Variants of an antibody Fv against an HPr family phosphocarrier protein

The target was an HPr family phosphocarrier protein from Coprococcus: MVERKVKVAIPCGIHIRPAGIISHTANGFKADSRIIFGYHVINTASILNLVASGIHCGDIVSVECEGPDEQAALDGITSVLEDSTIQQ

The starting Fv, its heavy (H:) and light (L:) chains each numbered sequentially, was: VH: QVQLVQSGAEVKKPGSSVKVSCKASGGTFDYWFINWVRQAPGQGLEYLGYIYAQDGSARYNQKFKGRVTITADKSTSTAYMELSSLRSEDTAVYYCARLIFWERNDNDEAYWGQGTMVTVSS VL: DVVMTQSPLSLPVTLGQPASISCRSSQSLYFGNVNDWLYWFQQRPGQSPRRLIYSTSNRDSGVPDRFSGSGSGTDFTLKISRVEAEDVGVYYCMQSFLKPLTFGQGTKLEIK

Predicted starting complex, target first:
Amino acid sequence: MVERKVKVAIPCGIHIRPAGIISHTANGFKADSRIIFGYHVINTASILNLVASGIHCGDIVSVECEGPDEQAALDGITSVLEDSTIQQ
Amino acid sequence: QVQLVQSGAEVKKPGSSVKVSCKASGGTFDYWFINWVRQAPGQGLEYLGYIYAQDGSARYNQKFKGRVTITADKSTSTAYMELSSLRSEDTAVYYCARLIFWERNDNDEAYWGQGTMVTVSS
Amino acid sequence: DVVMTQSPLSLPVTLGQPASISCRSSQSLYFGNVNDWLYWFQQRPGQSPRRLIYSTSNRDSGVPDRFSGSGSGTDFTLKISRVEAEDVGVYYCMQSFLKPLTFGQGTKLEIK
Repeated sequence: MVERKVKVAIPCGIHIRPAGIISHTANGFKADSRIIFGYHVINTASILNLVASGIHCGDIVSVECEGPDEQAALDGITSVLEDSTIQQ
Repeated sequence: QVQLVQSGAEVKKPGSSVKVSCKASGGTFDYWFINWVRQAPGQGLEYLGYIYAQDGSARYNQKFKGRVTITADKSTSTAYMELSSLRSEDTAVYYCARLIFWERNDNDEAYWGQGTMVTVSS
Repeated sequence: DVVMTQSPLSLPVTLGQPASISCRSSQSLYFGNVNDWLYWFQQRPGQSPRRLIYSTSNRDSGVPDRFSGSGSGTDFTLKISRVEAEDVGVYYCMQSFLKPLTFGQGTKLEIK
């Protein structure tokens, strides 16, 4: 299992379009990934969980990935969360 | 009002397995991270892993990979920790606990079970 | 793994005197202007641990105000302004910045 703290840079937070990009990215890997935000565990493969998370720009989260390609999954999901160019 | 109540002490032989239960009462089990920590006699605290009760997902300290299994049963508000291939070095008090505050604006308290002594001897 | 190192490991104190326990992490626990991932626990003889301090400096409910936590980055301190007989036990720091959660070795506080 690999883990990284991430400061979210998506300007609109995790609305439906950023959630779709995160989910698509996560589904491209064999690793199981999730976001920890406070006491919430967010399934990165679920757009509904992502949108309901309440994560906004500037929030600090942890990304956890476990599986054969866990480092690649972590890098990919982190890259999306830190992408300040993603629009609603 | 929140309590974590663990199963009783166990004496085990090397190479066997032990399963410790941790029943929660007085709170909302589904939203908790249930952590497992052990303490060998006269020694410090050592982290084993956790489970998130709502989805049953668990993560383990890599030191115990392949020997520890953590599960939960939401219908009984009970978490379980199973340690396999027991050695004498696994002799310890095993605790379940809610250790940390994950949400800074949440005033929830930490809770520890009473501990379960597991003795591994031939 | 984040290694937590406590000092001292044994702390004999005269009743009514102050006590100070140091905890150092092998890497910074400061990220994004947040310093909330350090905790202190007390274990009295024969008891389960209890949390004293959460998020570096916040006292848990029911913890006397003679206990205080401070620090940032890699250096953290638990202070007891006036040690009482009931304070005998072992004190642990713990980090929650990265999993696995890791504890310091413990500091055994005793009355001289």

All structures and outcomes here were computed predictions, and none was checked by experiment.

The first variant was H:p.Phe33Arg/L:p.Phe97Leu. H:Phe33 had rested against target Ile36, Tyr39 and Val41, while L:Phe97 lay along target Lys5 and made a backbone hydrogen bond to it. The predicted verdict was a severely impaired binder, so the starting design remained the baseline. No reliable pose emerged. Putting a charge against a largely hydrophobic patch was plausibly costly, but the two mutations could not be judged separately.

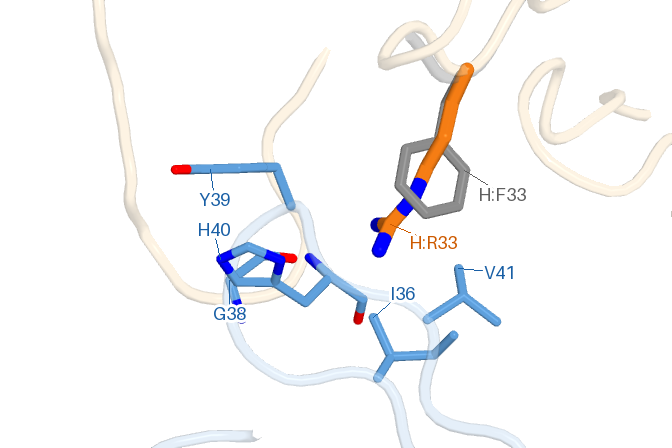
H:p.Phe33Arg is overlaid on the earlier pose, with the old side chain gray, the new one orange, and target Ile36, Gly38, Tyr39, His40 and Val41 blue. Throughout, dashed lines are the polar contacts of just the one model drawn; the description keeps to bonds found in a majority of the models.

H:p.Asp55Arg reversed the charge of a CDR-H2 residue that only grazed target Val41. As a result, predicted affinity fell sharply, and the variant could not be placed on the target with confidence. So slight a contact did not explain the loss, though the arginine may have been repelled by nearby target Arg34.

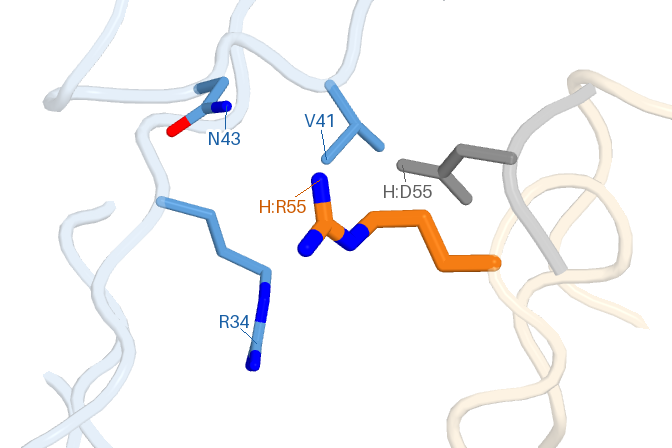
H:p.Asp55Arg is shown with target Arg34, Val41 and Asn43.

H:p.Phe101Ile/L:p.Val34Thr changed a phenylalanine with no stable target contact and a valine that leaned on target Ile60. I'd call the pair neutral for predicted binding, and it was not kept. H:Ile101 found no regular partner, the more polar L:Thr34 hardly reached Ile60, and H:Asp108 gained packing and a hydrogen bond with target Tyr39. A small gain and a small loss may have cancelled.

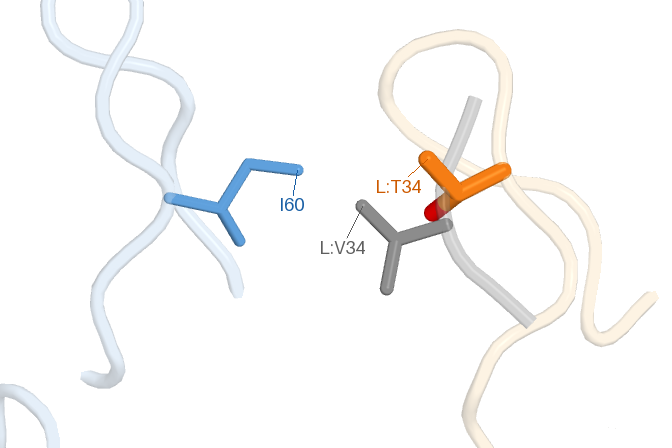
L:p.Val34Thr is shown with target Ile60.

H:p.Phe101Ile/H:p.Glu103Arg combined the same isoleucine with replacement of a glutamate that had lain against target Tyr39. The pair probably left the binder holding more tightly, according to the prediction, and it became the baseline. H:Ile101 brushed Tyr39, and H:Arg103 had no lasting contact. Meanwhile H:Trp102 reached target Phe37, and H:Asp108 again packed and hydrogen-bonded with Tyr39. The benefit seemed to come from a resettled CDR-H3 and could not be assigned to either mutation alone.

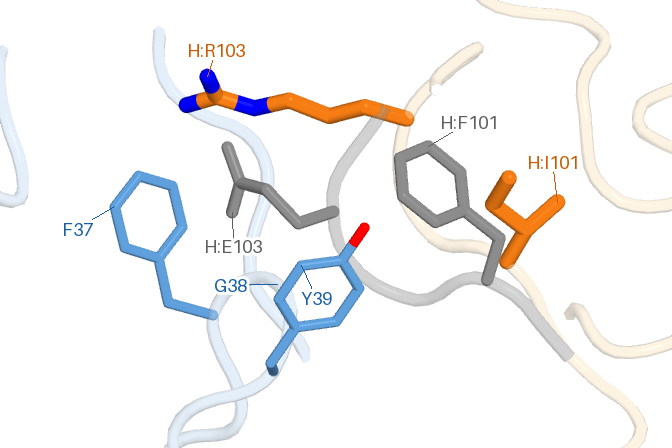
H:p.Phe101Ile/H:p.Glu103Arg is shown with target Phe37, Gly38 and Tyr39.

L:p.Gly32Tyr/L:p.Ser96Trp enlarged two small residues, the glycine having skimmed target Lys7 and Ile60 and the serine target Lys5. The computed verdict was an impaired binder. L:Tyr32 settled against Lys7, but L:Phe31 lost that same contact, and L:Trp96 still scarcely met Lys5. Although H:Arg98 gained a hydrogen bond to target Tyr39, the added bulk apparently did little beyond displacing existing packing.

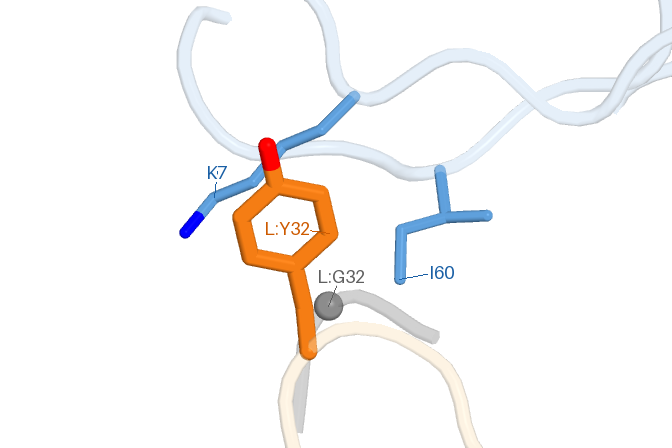
L:p.Gly32Tyr is shown with target Lys7 and Ile60.

H:p.Tyr52Gly/H:p.Ser57Glu altered two CDR-H2 contacts. The tyrosine had covered target Tyr39, His40 and Val41 and hydrogen-bonded to the Tyr39 backbone, while the serine had bonded to target Arg34. With these mutations, modelled affinity dropped steeply. Neither new residue held on to the target, and the pose shifted, bringing H:Asn35 to Tyr39 but breaking the bond from H:Tyr50 to target Glu64. Losing the ring and both hydrogen bonds likely outweighed the new contacts.

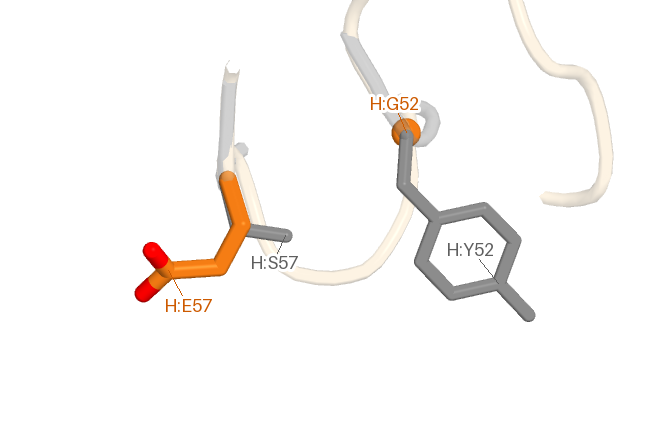
H:p.Tyr52Gly/H:p.Ser57Glu is shown with the old binder overlaid on the new pose and no target residue near enough to draw.

H:p.Arg103Glu restored the original glutamate in place of an arginine that had no steady partner. I'd rate this neutral for predicted binding, and the baseline kept its arginine. The glutamate was equally unengaged, while H:Tyr31 gained contact with target Tyr39 and H:Asp108 lost it. In this pose, the charge at H:103 appeared to matter little.

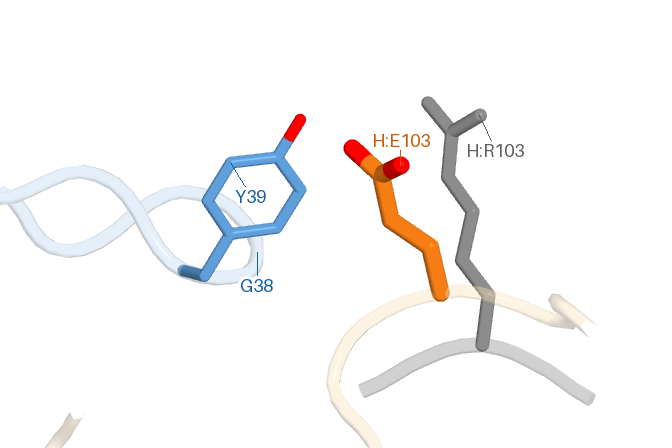
H:p.Arg103Glu is shown with target Gly38 and Tyr39.

L:p.Asn33Asp put a negative charge on a CDR-L1 residue with no persistent target contact. The binder was predicted to hold less tightly. The aspartate only just reached target Lys7 and formed no salt bridge, so an opposite charge nearby was not enough. The contacts did not account for the decline.

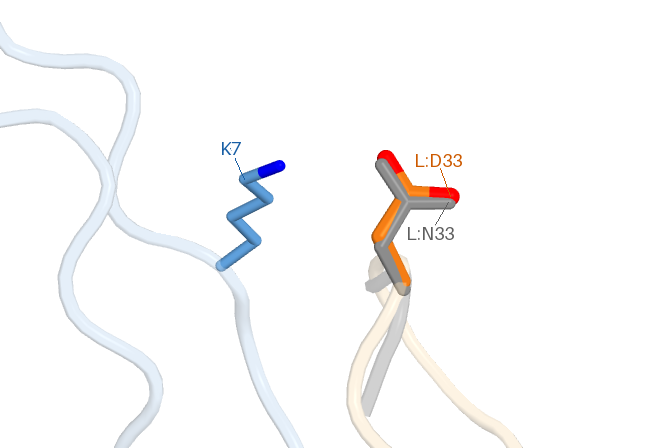
L:p.Asn33Asp is shown with target Lys7.

H:p.Tyr50His replaced a tyrosine that hydrogen-bonded to target Arg34 and Glu64. The predicted verdict was an equivalent binder, and the baseline stood. Histidine kept only the bond to Arg34, and H:Arg59 lost its bond to the backbone of target Asp32. A smaller polar ring seemed sufficient, suggesting that this position's bond to Glu64 was dispensable.

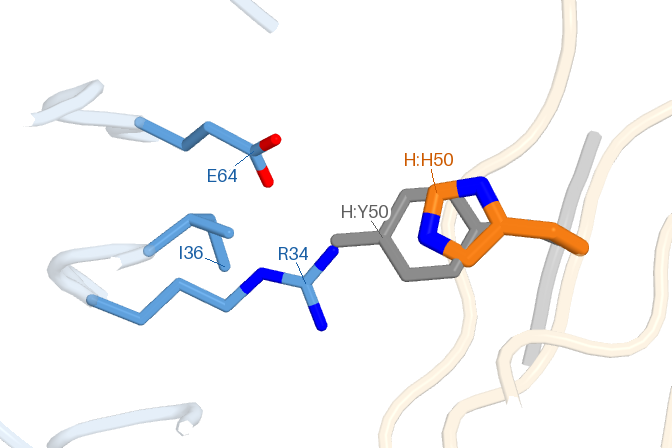
H:p.Tyr50His is shown with target Arg34, Ile36 and Glu64.

In H:p.Trp102Ser/L:p.Lys99Arg, the tryptophan had spanned target Phe37, Gly38 and Tyr39. The lysine had touched target Met1, formed salt bridges with target Glu3 and Glu64, and made a backbone hydrogen bond to Glu3. As a result of the pair, expected affinity decreased greatly. H:Ser102 no longer reached Phe37, and L:Arg99 stayed against Glu3, keeping the backbone bond but neither salt bridge. Either loss could have been responsible. Notably, conserving a charge did not conserve its pairings.

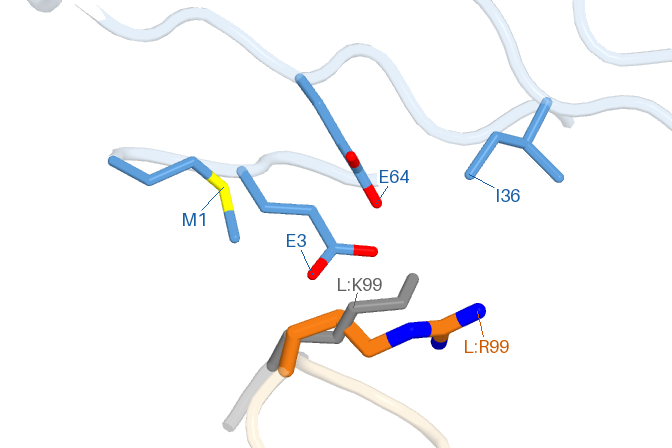
L:p.Lys99Arg is shown with target Met1, Glu3, Ile36 and Glu64.

L:p.Phe97Trp enlarged the residue that lay along target Lys5 and bonded to it through the backbone. In the model, this left the binder holding far less tightly. Both interactions survived, while H:Arg59 gained contact with target Met1 and lost its bond to the target Asp32 backbone. These modest changes did not explain so large a penalty, though the bulkier indole may have fitted poorly.

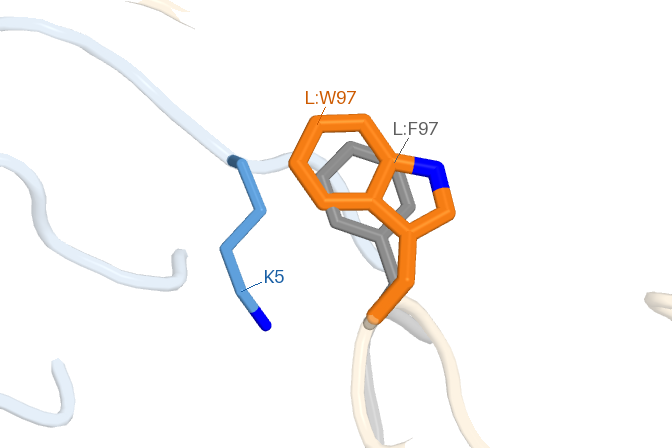
L:p.Phe97Trp is shown with target Lys5.

H:p.Tyr31Phe/L:p.Phe31Glu changed a tyrosine resting on target His40 and a phenylalanine nestled among target Lys5, Val6, Lys7 and Ile60. I'd call this a heavy loser for predicted binding. The Fv took a different pose, with H:Phe31 grazing target Asp75 and L:Glu31 making no stable contact. The patch around the lysines probably suited a ring against their hydrocarbon stems better than an opposite charge, although the heavy-chain mutation may have contributed.

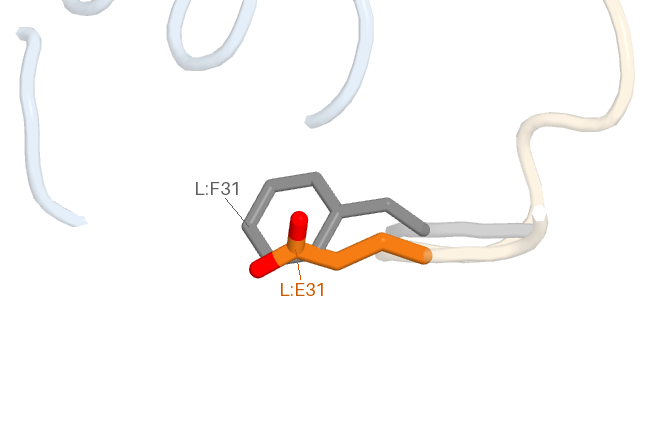
L:p.Phe31Glu is shown with the old binder overlaid on the new pose and no target residue within drawing range.

H:p.Phe33Asp/H:p.Arg59Gln replaced the ring on target Ile36, Tyr39 and Val41 together with a well-connected arginine. That arginine had formed salt bridges with target Asp32 and Glu64, bonded to the Asp32 backbone, and lain against target Glu66 and the like-charged Arg34. The computed verdict was a badly impaired binder. In a shifted pose, H:Asp33 packed and hydrogen-bonded with Tyr39, H:Gln59 met Val41, and H:Tyr50 and H:Tyr52 each lost a hydrogen bond. Giving up hydrophobic cover and salt bridges together was the likely cost.

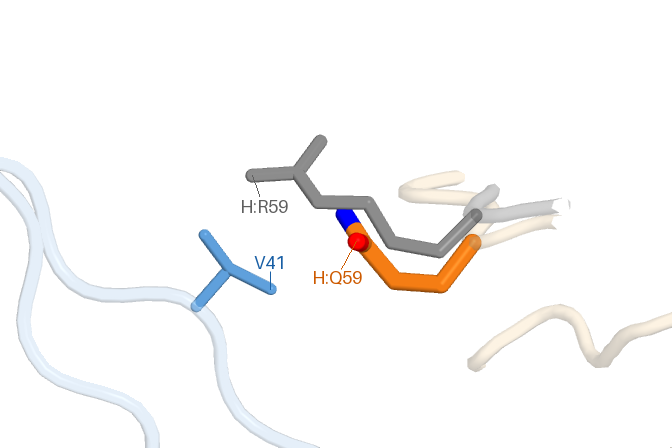
H:p.Arg59Gln is shown with target Val41, the old binder overlaid on the new pose.

L:p.Leu101Trp enlarged a CDR-L3 residue that had no regular contact with the target. As a result, predicted affinity increased, and the mutation joined the baseline. The tryptophan made no steady contact either. Elsewhere, H:Lys65 gained a salt bridge with target Glu66 and H:Arg104 met target Phe37, while H:Tyr52 lost its bond to the target Tyr39 backbone. The effect was presumably indirect, perhaps through the way the two variable domains fitted together.

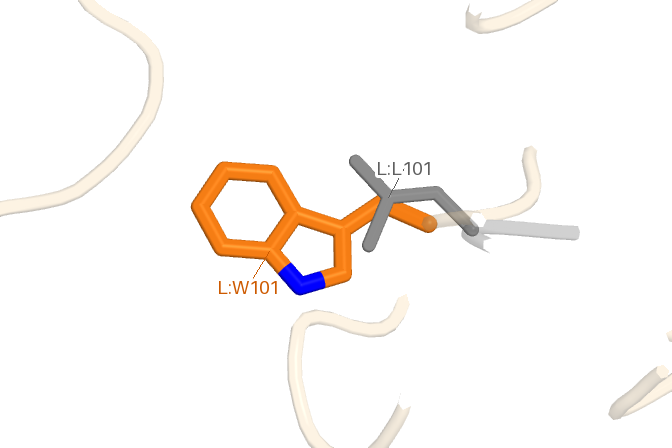
L:p.Leu101Trp is shown with no target residue close enough to draw.

H:p.Leu99Gly removed a CDR-H3 side chain that had not engaged the target. I'd call it a loser for modelled binding, and it was set aside. The glycine lightly touched target Tyr39, and the pose shifted. H:Asn35 gained packing and a hydrogen bond with Tyr39, H:Phe33 moved from target Val41 to His40, and H:Tyr50 let go of target Glu64. Removing the leucine seemed to open room for Tyr39 without, in this variant, repaying the lost contacts.

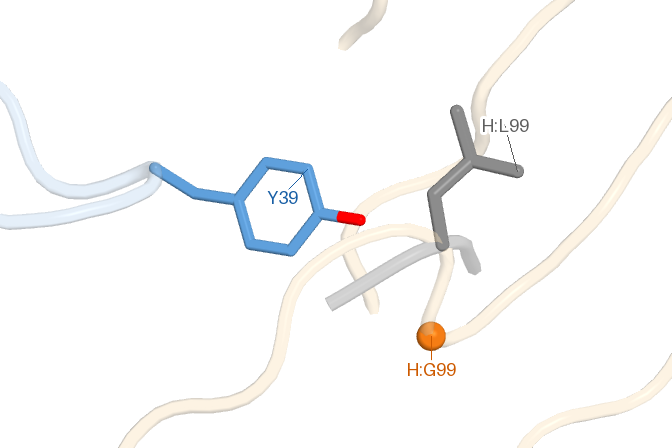
H:p.Leu99Gly is shown with target Tyr39, the old binder overlaid on the new pose.

H:p.Ile101Leu/L:p.Phe31Ser changed an isoleucine at the fringe of target Tyr39 and the ring covering target Lys5, Val6, Lys7 and Ile60. The pair was predicted to leave binding much weaker, and no dependable pose was found. Both variants that made L:Phe31 polar had now fared badly, which suggested that the ring mattered, although neither changed it alone.

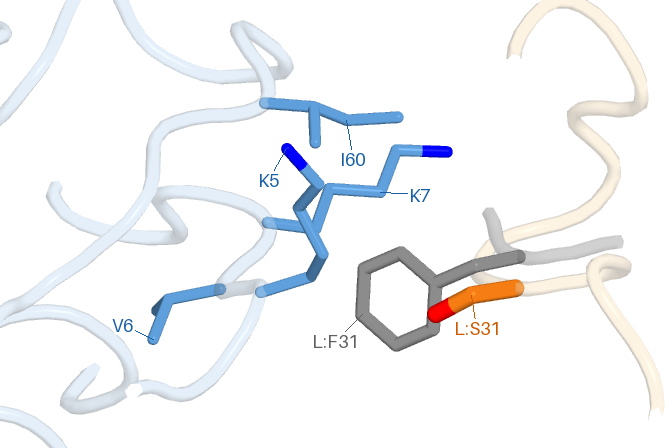
L:p.Phe31Ser is overlaid on the earlier pose with target Lys5, Val6, Lys7 and Ile60.

H:p.Tyr52Phe took the hydroxyl off a ring lying against target His40 and Val41. The predicted verdict was a greatly impaired binder. Phenylalanine kept only Val41, and contacts from H:Tyr50 to target Glu64, H:Arg59 to the target Asp32 backbone, and H:Arg104 to target Phe37 were lost. The hydroxyl may have helped position the ring and its neighbours, even though it made no hydrogen bond to the target in this baseline.

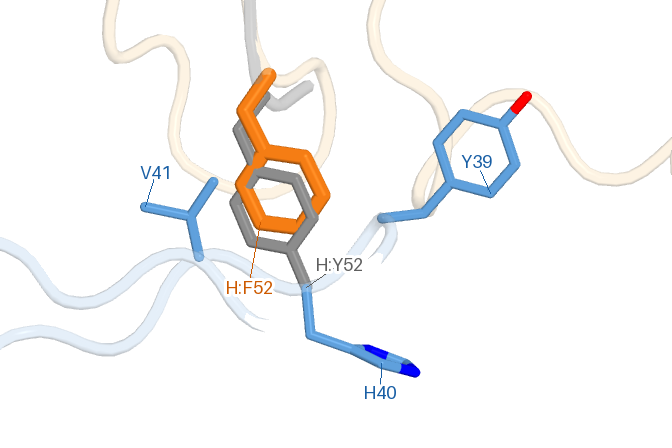
H:p.Tyr52Phe is shown with target Tyr39, His40 and Val41.

H:p.Leu99Gly/H:p.Arg103Glu combined two earlier mutations at residues that lacked stable target contacts. As a result, computed affinity rose, and this became the baseline. The pose shifted as it had with the glycine alone, with H:Gly99 brushing target Tyr39 and H:Asn35 bonding to it. This time H:Glu103 lay against Tyr39 and hydrogen-bonded to its backbone and to target His40. The glycine alone had hurt, and the glutamate alone had been neutral in an earlier baseline. Most likely the glycine permitted a pose that the glutamate then secured.

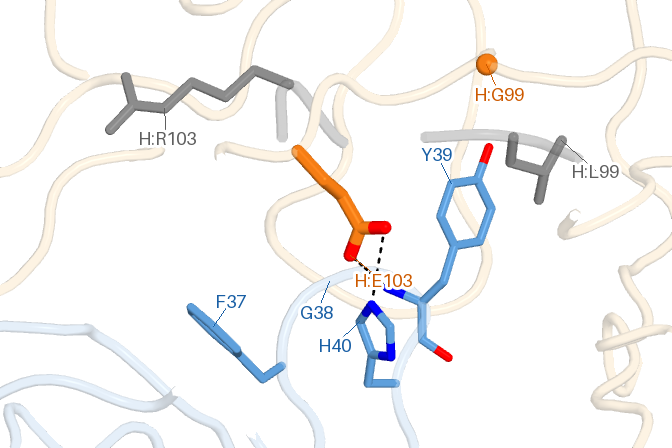
H:p.Leu99Gly/H:p.Arg103Glu is shown with target Phe37, Gly38, Tyr39 and His40.

The best design overall carried H:p.Leu99Gly/H:p.Phe101Ile/L:p.Leu101Trp, with H:103 back at its original glutamate. It was predicted to bind far better than the start, through a confidently modelled interface.

Its sequence was: VH: QVQLVQSGAEVKKPGSSVKVSCKASGGTFDYWFINWVRQAPGQGLEYLGYIYAQDGSARYNQKFKGRVTITADKSTSTAYMELSSLRSEDTAVYYCARGIIWERNDNDEAYWGQGTMVTVSS VL: DVVMTQSPLSLPVTLGQPASISCRSSQSLYFGNVNDWLYWFQQRPGQSPRRLIYSTSNRDSGVPDRFSGSGSGTDFTLKISRVEAEDVGVYYCMQSFLKPWTFGQGTKLEIK

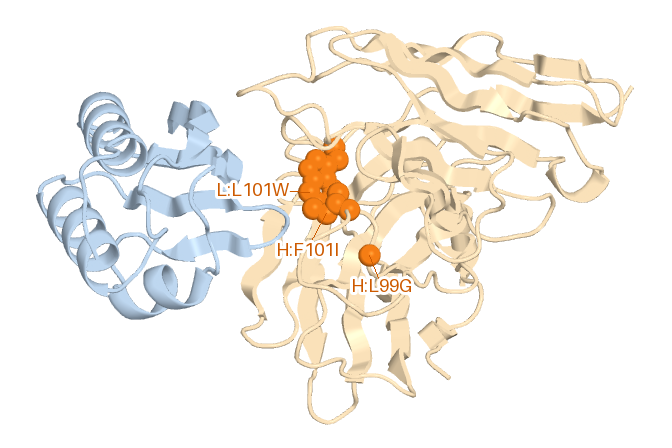
The whole final complex is shown with the target pale blue, the binder pale orange, and side chains that differ from the start as orange spheres.

Overall, the predictions favored a binder that enclosed target Tyr39. In the final pose, aromatic H:Phe33, H:Tyr50 and L:Trp101 and aliphatic H:Ile101 packed around it, with hydrogen bonds from H:Asn35, H:Tyr50 and the backbones of H:Ile100 and H:Ile101. Glycine at H:99 was favored only alongside glutamate at H:103. A second patch called for hydrophobic cover, with L:Phe31, L:Val34 and L:Trp37 over target Ile60 and the phenylalanines L:Phe31 and L:Phe97 along target Lys5. Positive side chains completed the interface, H:Arg59 pairing with target Glu64 and H:Arg104 with target Asp59.

The predictions disfavored arginine at H:55, aspartate at L:33, and variants that put polar or charged residues in place of H:Phe33, H:Trp102 or L:Phe31, or added bulk at L:32 and L:96 together. They also argued against trusting conservative swaps, strongly preferring tyrosine to phenylalanine at H:52 and phenylalanine to tryptophan at L:97.